The target is glutathione S-transferase from Pseudomonadota.

Target sequence: MLRIWGRLSSINVQKVVWCARELHLDHERIDIGNQKGELDTEAYVRLNPNRLIPVIEDFRDTDVAGEPFVLWESNAIVRYLCARYGEDTLWPSDVKARASADRWMDWQTTTFSPAMVQAFLQLVRTPADKRDEAVIEKSCERTEPLAKMLDDALEGREFIGGDRFTMADVSLACAAHRWMGMPKAHTARPNLERWLAAMRARPAATGILELPLK

Starting minibinder: MYSPLEELALAIFRKALRKKRASGKISKKKEEEDEEWFLSMIREMREMKEPPGILSIALHYAK

Predicted complex (target, then binder):
């Protein structure tokens, strides 16, 4: 049994839940991070000292004392689940293919999502009367060339790694879902749009990549 | 439980909030809504590894 801690509206929780479903893993999700103080309890801090979501407890892979394997960082969790349970599917067996998947997942965390976060906070989390349009514009200016870079990389490819769905598609699609879901005019990105539609249509993404941004 | 930066931003925000309320520019209900919103922004930014800066949001509100 796999336990996943976090509200489903979190992009990072979405990565883990979607990954678990793609791997056909039985899991339970504990819905927290909605209210003040839920992540500040002594019990939760023992699971994740950063006070962030998601966290997993993997009861299928216990230590010698019978304690579950505990892990935080959504991309590390996705990598762990794919390596442990994904065979030669979501976890590329070829070293170069795996390194390419790794770099896209790192790029998602270090570059793509940070560029859009201000636009997200303003457009989705800030009422219109409090928005800072200059902040939105700057965030979008940083993100558009990154969205183009992803669009270009997807040209002629069914998945980011080529002809196979991998862990990299999970992390990128959750971030792309956030970007493309923002209530603003979007530059046409036909490869990105095609790929994201295919990701959204996957049975395991049902109820995840259909969620409106919140 | 607020960091020094968060406390500074909150002080700036609350000063602006009380001024808007006292001048009649916002209702008591709007005052409560705006404060809840600002506190939610602090929580959101704590959930980020490289938060964009709560002080700039407070300063923008105060304009």
């Amino acid at each position: 049994m796999l336990r996943i801690w976090g509200r489903l509206s979190s992009i990072n929780v979405q990565k883990v839940v979607w990954c678990a479903r793609e791997l056909h893993l039985d899991h339970e999700r504990i819905d927290i991070g909605n209210q003040k103080g839920e992540l500040d309890t002594e019990a939760y801090v023992r699971l994740n000292p950063n006070r962030l979501i998601p966290v997993i407890e993997d009861f299928r892979d216990t230590d010698v004392a019978g304690e579950p394997f505990v892990l935080w960082e959504s991309n590390a969790i996705v990598r762990y689940l794919c390596a442990r349970y994904g065979e030669d599917t979501l976890w590329p067996s070829d070293v170069k293919a795996r390194a390419s998947a790794d770099r896209w997942m790192d790029w998602q965390t270090t570059t793509f999502s940070p560029a859009m976060v201000q636009a997200f906070l303003q457009l989705v989390r800030t009422p219109a009367d409090k928005r800072d349009e200059a902040v939105i514009e700057k965030s979008c200016e940083r993100t558009e060339p990154l969205a183009k870079m992803l669009d270009d990389a997807l040209e002629g490819r069914e998945f980011i790694g080529g002809d196979r769905f991998t862990m990299a598609d999970v992390s990128l699609a959750c971030a792309a879902h956030r970007w493309m879901g923002m209530p603003k005019a979007h530059t046409a990105r036909p490869n990105l749009e095609r790929w994201l539609a295919a990701m959204r249509a996957r049975p395991a993404a049902t109820g995840i990549l259909e969620l409106p941004l919140k | 439980m607020y960091s020094p930066l968060e406390e500074l931003a909150l002080a700036i925000f609350r000063k602006a909030l009380r001024k808007k309320r006292a001048s009649g520019k916002i209702s008591k209900k709007k005052e409560e809504e705006d404060e809840e919103w600002f506190l939610s922004m602090i929580r959101e930014m704590r959930e980020m590894k490289e938060p964009p800066g709560i002080l700039s949001i407070a300063l923008h509100y105060a304009k």

All structures and outcomes here are computed predictions, and none is confirmed by experiment.

Would Asp34Arg/Lys49Leu strengthen the grip of the starting binder, our first reference? No, it greatly weakens the predicted grip and is dropped. Binder Asp34, in helix 2, forms a salt bridge with target Lys130, and loop residue Lys49 forms one with target Glu73. The variant has no reliable pose, plausibly because both attractions vanish and arginine would face another positive charge.

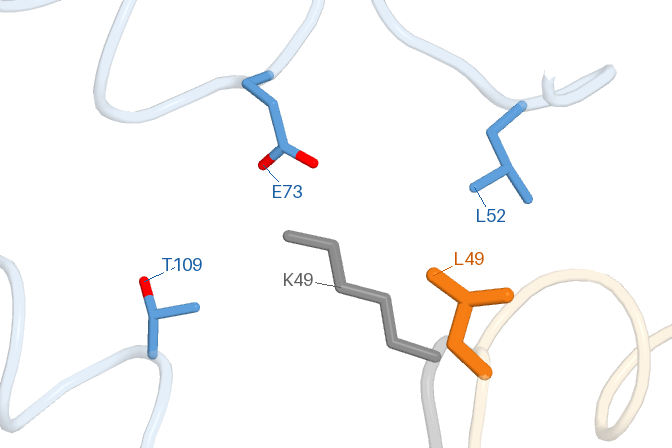
Lys49Leu is overlaid on the earlier pose, with the old side chain gray, the new one orange, and target Leu52, Glu73 and Thr109 blue. Only one of the repeated predictions is pictured each time, with dashes for its possible hydrogen bonds; only those that persist from model to model count as bonds in the text.

Rank Met1Tyr/Trp37Asp/Glu44Trp against the reference: which binds more strongly? The reference is predicted to, by far, and stays. Binder Met1 has no steady contact, but in helix 2, Trp37 lies against target Thr126, Pro127 and Lys130 and hydrogen-bonds to the Arg125 backbone, while binder Glu44 pairs with that arginine's charge. Losing the broad ring at 37 and the acid at 44 may be why the variant cannot be placed confidently.

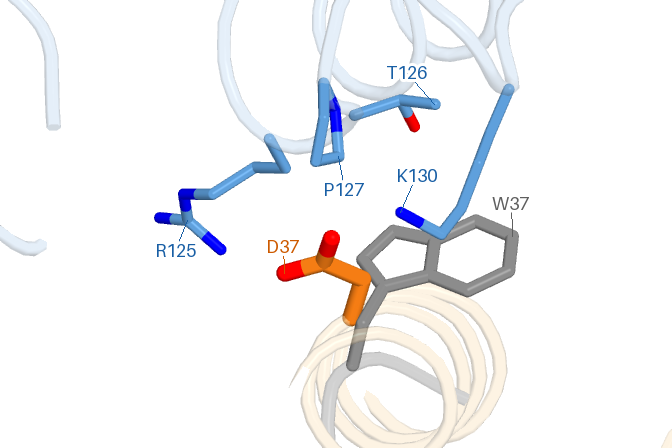
Trp37Asp is overlaid on the earlier pose beside target Arg125, Thr126, Pro127 and Lys130.

What consequence does Arg43Gln/Met48Gln/Lys49His have for binding? Predicted binding becomes stronger, making this the reference. In helix 2, Gln43 removes a positive charge near target Arg7, and Gln48 still touches target Val117 but leaves Leu121. His49 gives up the bridge to target Glu73. Elsewhere, binder Glu44 gains a salt bridge to target Arg178, and Trp37 a hydrogen bond to target Thr126. Reduced repulsion may help, though no mutation is tested alone.

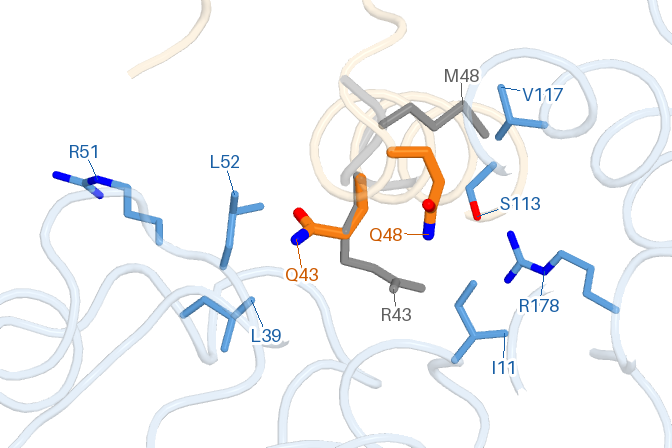
Met48Gln and Arg43Gln appear near target Leu39, Arg51, Leu52 and Val117, with the old binder overlaid on the new pose.

Does Ser40Glu/Met41Gln/His60Lys undermine what the reference does well? Yes, it severely undermines predicted binding and is discarded. In the reference, Ser40 makes a backbone hydrogen bond with target Arg125, Met41 rests on target Leu121, and His60, in helix 3, lies against target Arg131 and Asp132. A polar group beside leucine or the loss of the histidine ring could hurt, but without a dependable pose the cause stays open.

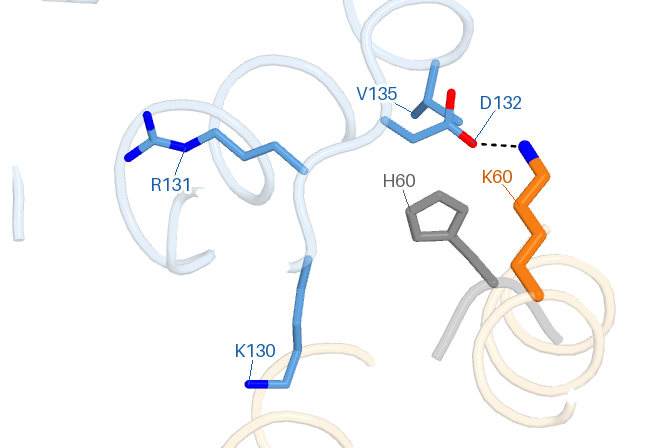
His60Lys is shown with target Lys130, Arg131, Asp132 and Val135.

Judge the Met45Phe/Gln48Leu variant: does binding drop? Yes, modelled binding drops, so the reference stands. Both helix 2 positions add contact: Phe45 reaches target Gln118 as well as Leu121, and Leu48 reaches target Leu121 as well as Val117. However, binder Glu44 loses target Phe120 and its bridge to Arg178, suggesting that the added hydrophobic packing disturbs a valuable neighbour.

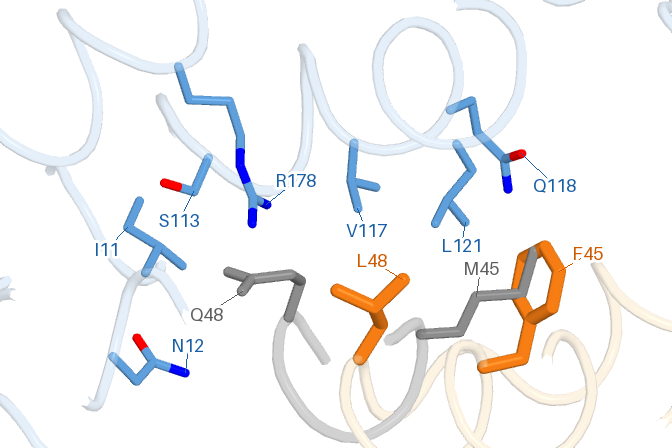
Gln48Leu and Met45Phe are shown with target Val117, Gln118, Leu121 and Arg178.

Does Glu35Asp/Glu36Asp weaken binding? No, it strengthens predicted binding and becomes the reference. Neither helix 2 glutamate has a steady partner, whereas both aspartates form salt bridges with target Lys36. The charge is unchanged, so the shorter side chains probably position it better. Binder Met1 also settles against target Arg51.

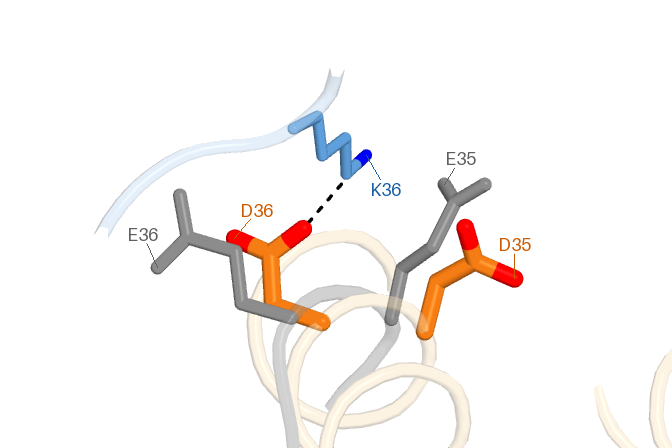
Glu35Asp and Glu36Asp are shown with target Lys36.

Would Glu47Lys/His60Tyr tighten the binder's grip? No, the computed grip is far weaker, and neither mutation is kept. Binder Glu47, in helix 2, has a salt bridge to target Arg7 and a backbone hydrogen bond with Asn12. Lysine loses both, touching target Leu52 and bringing like charge near Arg7. Because Tyr60 preserves the histidine's contacts, the charge reversal is the likelier cause.

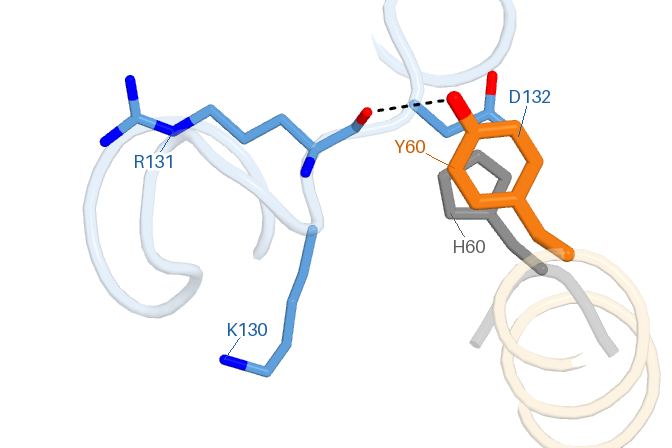
His60Tyr is shown with target Lys130, Arg131 and Asp132.

Rank Met1Gln/Glu44Tyr/His49Tyr against the reference: which holds the target better? The reference does in the prediction, and remains. Tyr44 keeps the packing against target Phe120, Leu121 and Arg125, but trades salt bridges with Arg125 and Arg178 for a hydrogen bond to Arg178. Gln1 lets go of target Arg51. Tyr49 gains target Leu52 and a hydrogen bond to Glu73, apparently too little to compensate.

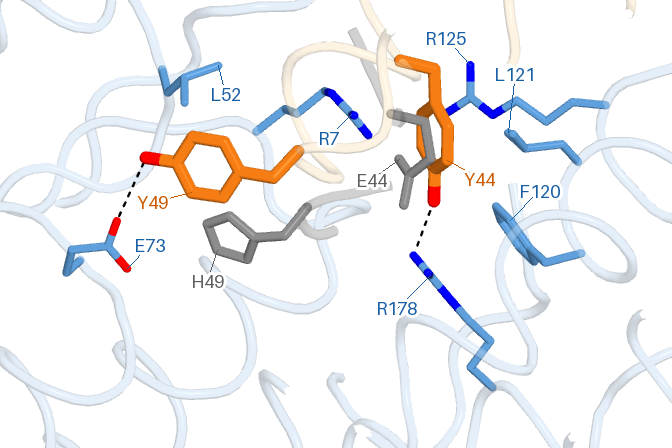
Glu44Tyr and His49Tyr are shown with target Leu52, Glu73, Phe120, Arg125 and Arg178.

What does Asp34Gly/Gln48Tyr do to binding? Predicted binding becomes much weaker, and the pair is rejected. Tyr48 adds contact with target Ser113 and a hydrogen bond to Arg178, but Gly34 gives up both packing and charge pairing with target Lys130. Glycine also tends to loosen helices, which may add to the cost.

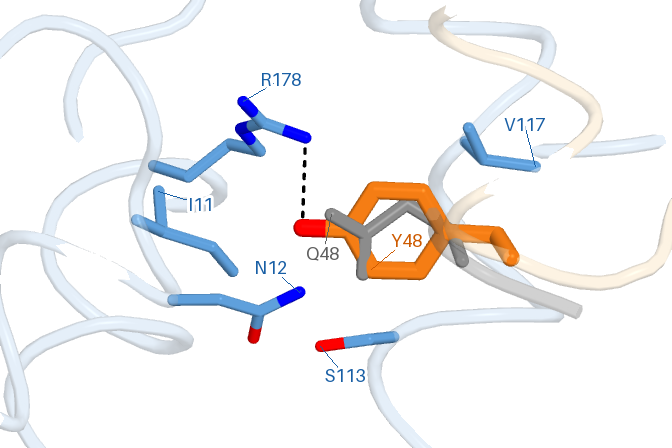
Gln48Tyr is shown with target Ile11, Ser113, Val117 and Arg178.

Does Asp36Glu/Glu47Asn undermine the reference's hold? Yes, the modelled loss is large, so neither mutation advances. With glutamate back at binder position 36, both it and Asp35 lose their bridges to target Lys36. Neutral Asn47 only grazes target Arg7 and Asn12. This round suggests that removing attractions is costly even without introducing repulsion.

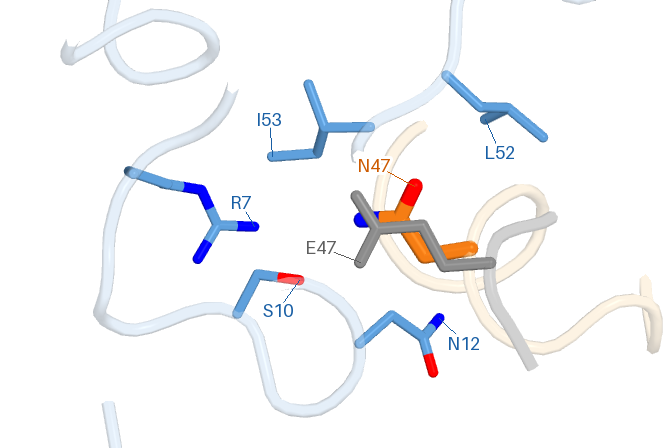
Glu47Asn is shown with target Arg7, Asn12, Leu52 and Ile53.

Judge Asp36Lys/Trp37Asn/Leu39Tyr: does binding fall? Yes, it is predicted to fall steeply, and the reference stays. Binder Asp36 and Leu39 both meet target Lys36, which would now face a like charge and a bulkier ring. Asn37 is probably too small to cover target Thr126 and Lys130 as tryptophan does. No trustworthy pose emerges to check these ideas.

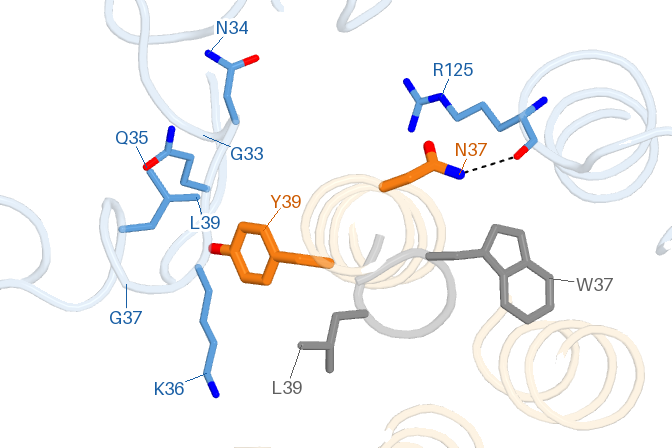
Trp37Asn and Leu39Tyr are shown with target Gln35, Lys36 and Arg125.

Does Glu47Lys/Glu50Arg weaken binding? Yes, it does in the prediction, and is set aside. Lys47 replaces the bridge to target Arg7 with like charge near Arg7 and Arg125. In helix 3, binder Glu50 touches target Val117 and pairs with Arg142, whereas Arg50 finds no lasting partner. The binder also shifts, perhaps in response to repulsion.

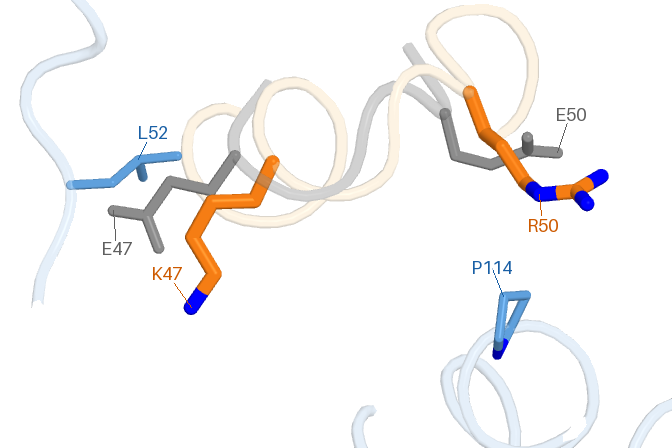
Glu47Lys and Glu50Arg appear near target Leu52 and Pro114, with the old binder overlaid on the new pose.

Would Leu39Val/Glu50Arg strengthen the grip? No, it weakens the expected grip, leaving the reference in place. Val39 still touches target Lys36, as leucine does, but Arg50 again loses target Val117 and Arg142. With binder Glu47 intact in this round, the result points toward a preference for an acid at 50, though valine may share the blame.

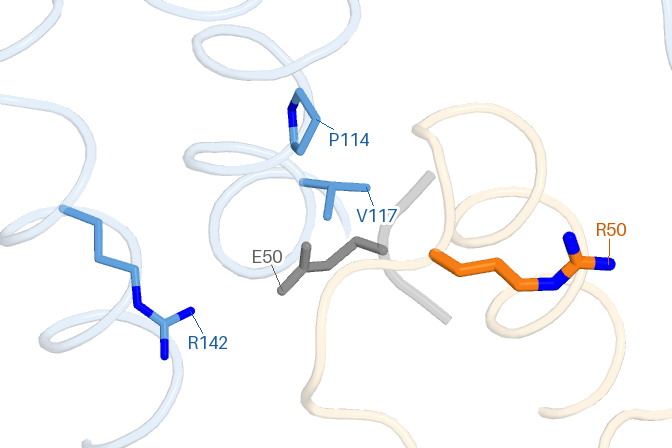
Glu50Arg is shown with target Pro114, Val117 and Arg142.

Rank Met45Leu/Pro51Ser against the reference: which binds more strongly? The variant is predicted to be far stronger and becomes the reference. Leu45 keeps target Leu121 and exchanges Gln118 for Val117, so a compact branched chain may suit this hydrophobic patch better than methionine or phenylalanine. Position 51, in helix 3, has no steady contact before or after, but replacing proline could alter the backbone. The bridges to target Lys36 disappear, so contacts alone do not explain the size of the gain.

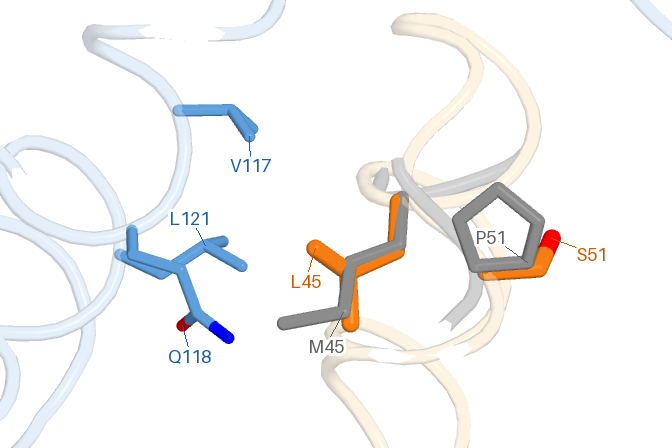
Met45Leu and Pro51Ser are shown with target Val117, Gln118 and Leu121.

What consequence does Glu44Tyr/Gln48Met have? Computed binding becomes weaker, and the pair is dropped. Binder Glu44 by now bridges target Arg7, Arg125 and Arg178, while tyrosine offers packing and a hydrogen bond to Arg178. Met48 adds target Ile11 to Val117, but binder Glu50 loses its bridge to target Arg142. Extra packing again seems a poor exchange for paired charges.

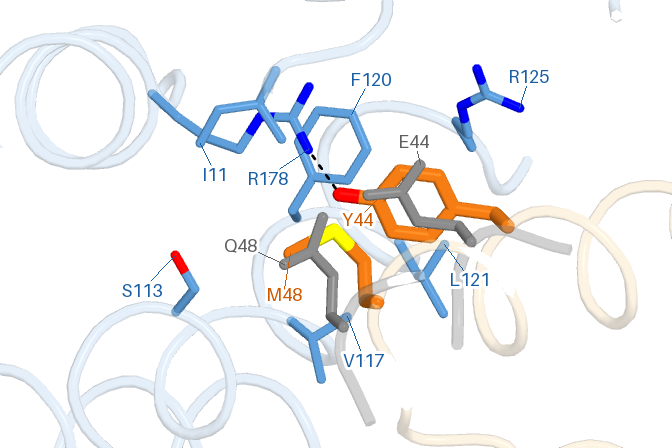
Glu44Tyr and Gln48Met are shown with target Ile11, Val117, Phe120, Arg125 and Arg178.

Does Asp35Thr/Met41Asp undermine what the reference achieves? Yes, predicted binding suffers badly, and the reference is retained. Thr35 loses only a glancing contact with target Lys36. Asp41 still meets target Leu121, but puts a charge against a hydrophobic side chain, probably the greater cost. Binder Trp37 also loses its hydrogen bond to the backbone of target Arg125.

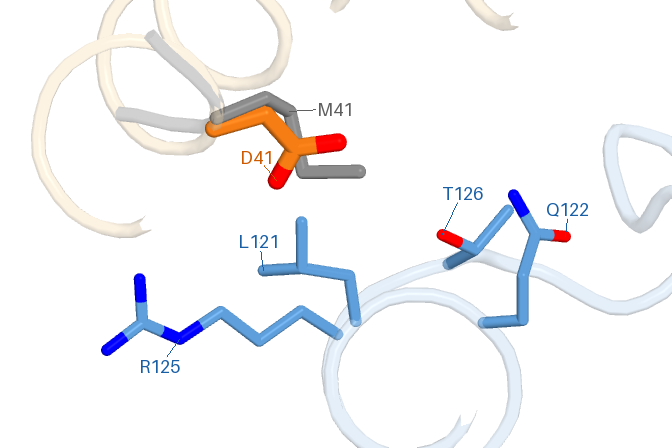
Met41Asp is shown with target Leu121, Gln122, Arg125 and Thr126.

The best design overall carries Glu35Asp/Glu36Asp/Arg43Gln/Met45Leu/Met48Gln/Lys49His/Pro51Ser. Its interface is confidently modelled, and its predicted binding is far stronger than the starting binder's.

Final sequence: MYSPLEELALAIFRKALRKKRASGKISKKKEEEDDDWFLSMIQELREQHESPGILSIALHYAK

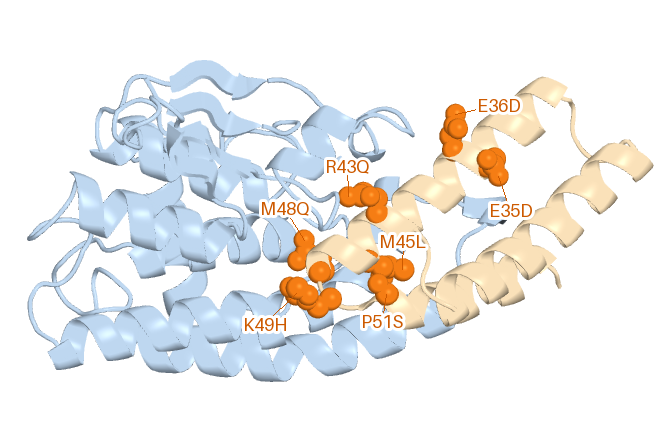
The whole complex shows the target in pale blue and the binder in pale orange, with side chains that differ from the start as orange spheres.

The predictions favor a binder that meets this target's positive charges with acids: Asp34 for target Lys130, Glu44 for target Arg7, Arg125 and Arg178, Glu47 for target Arg7, and Glu50 for target Arg142. Aspartates at 35 and 36 are favored over glutamates, although their salt bridges do not persist. The target's Val117 and Leu121 patch appears to suit hydrophobic Met41 and compact Leu45, with Gln48 alongside and neutral Gln43 nearby. Binder Trp37 supplies a broad, hydrogen-bonding ring at target Arg125, Thr126 and Lys130, and His60 a smaller one at target Arg131 and Asp132.

Because the mutations come in groups, each single preference is an inference. Taken together, the predictions argue against neutralizing or reversing the interface acids, shrinking Trp37, putting polar side chains at 41, or adding bulk at 44, 45 or 48 at the expense of existing salt bridges.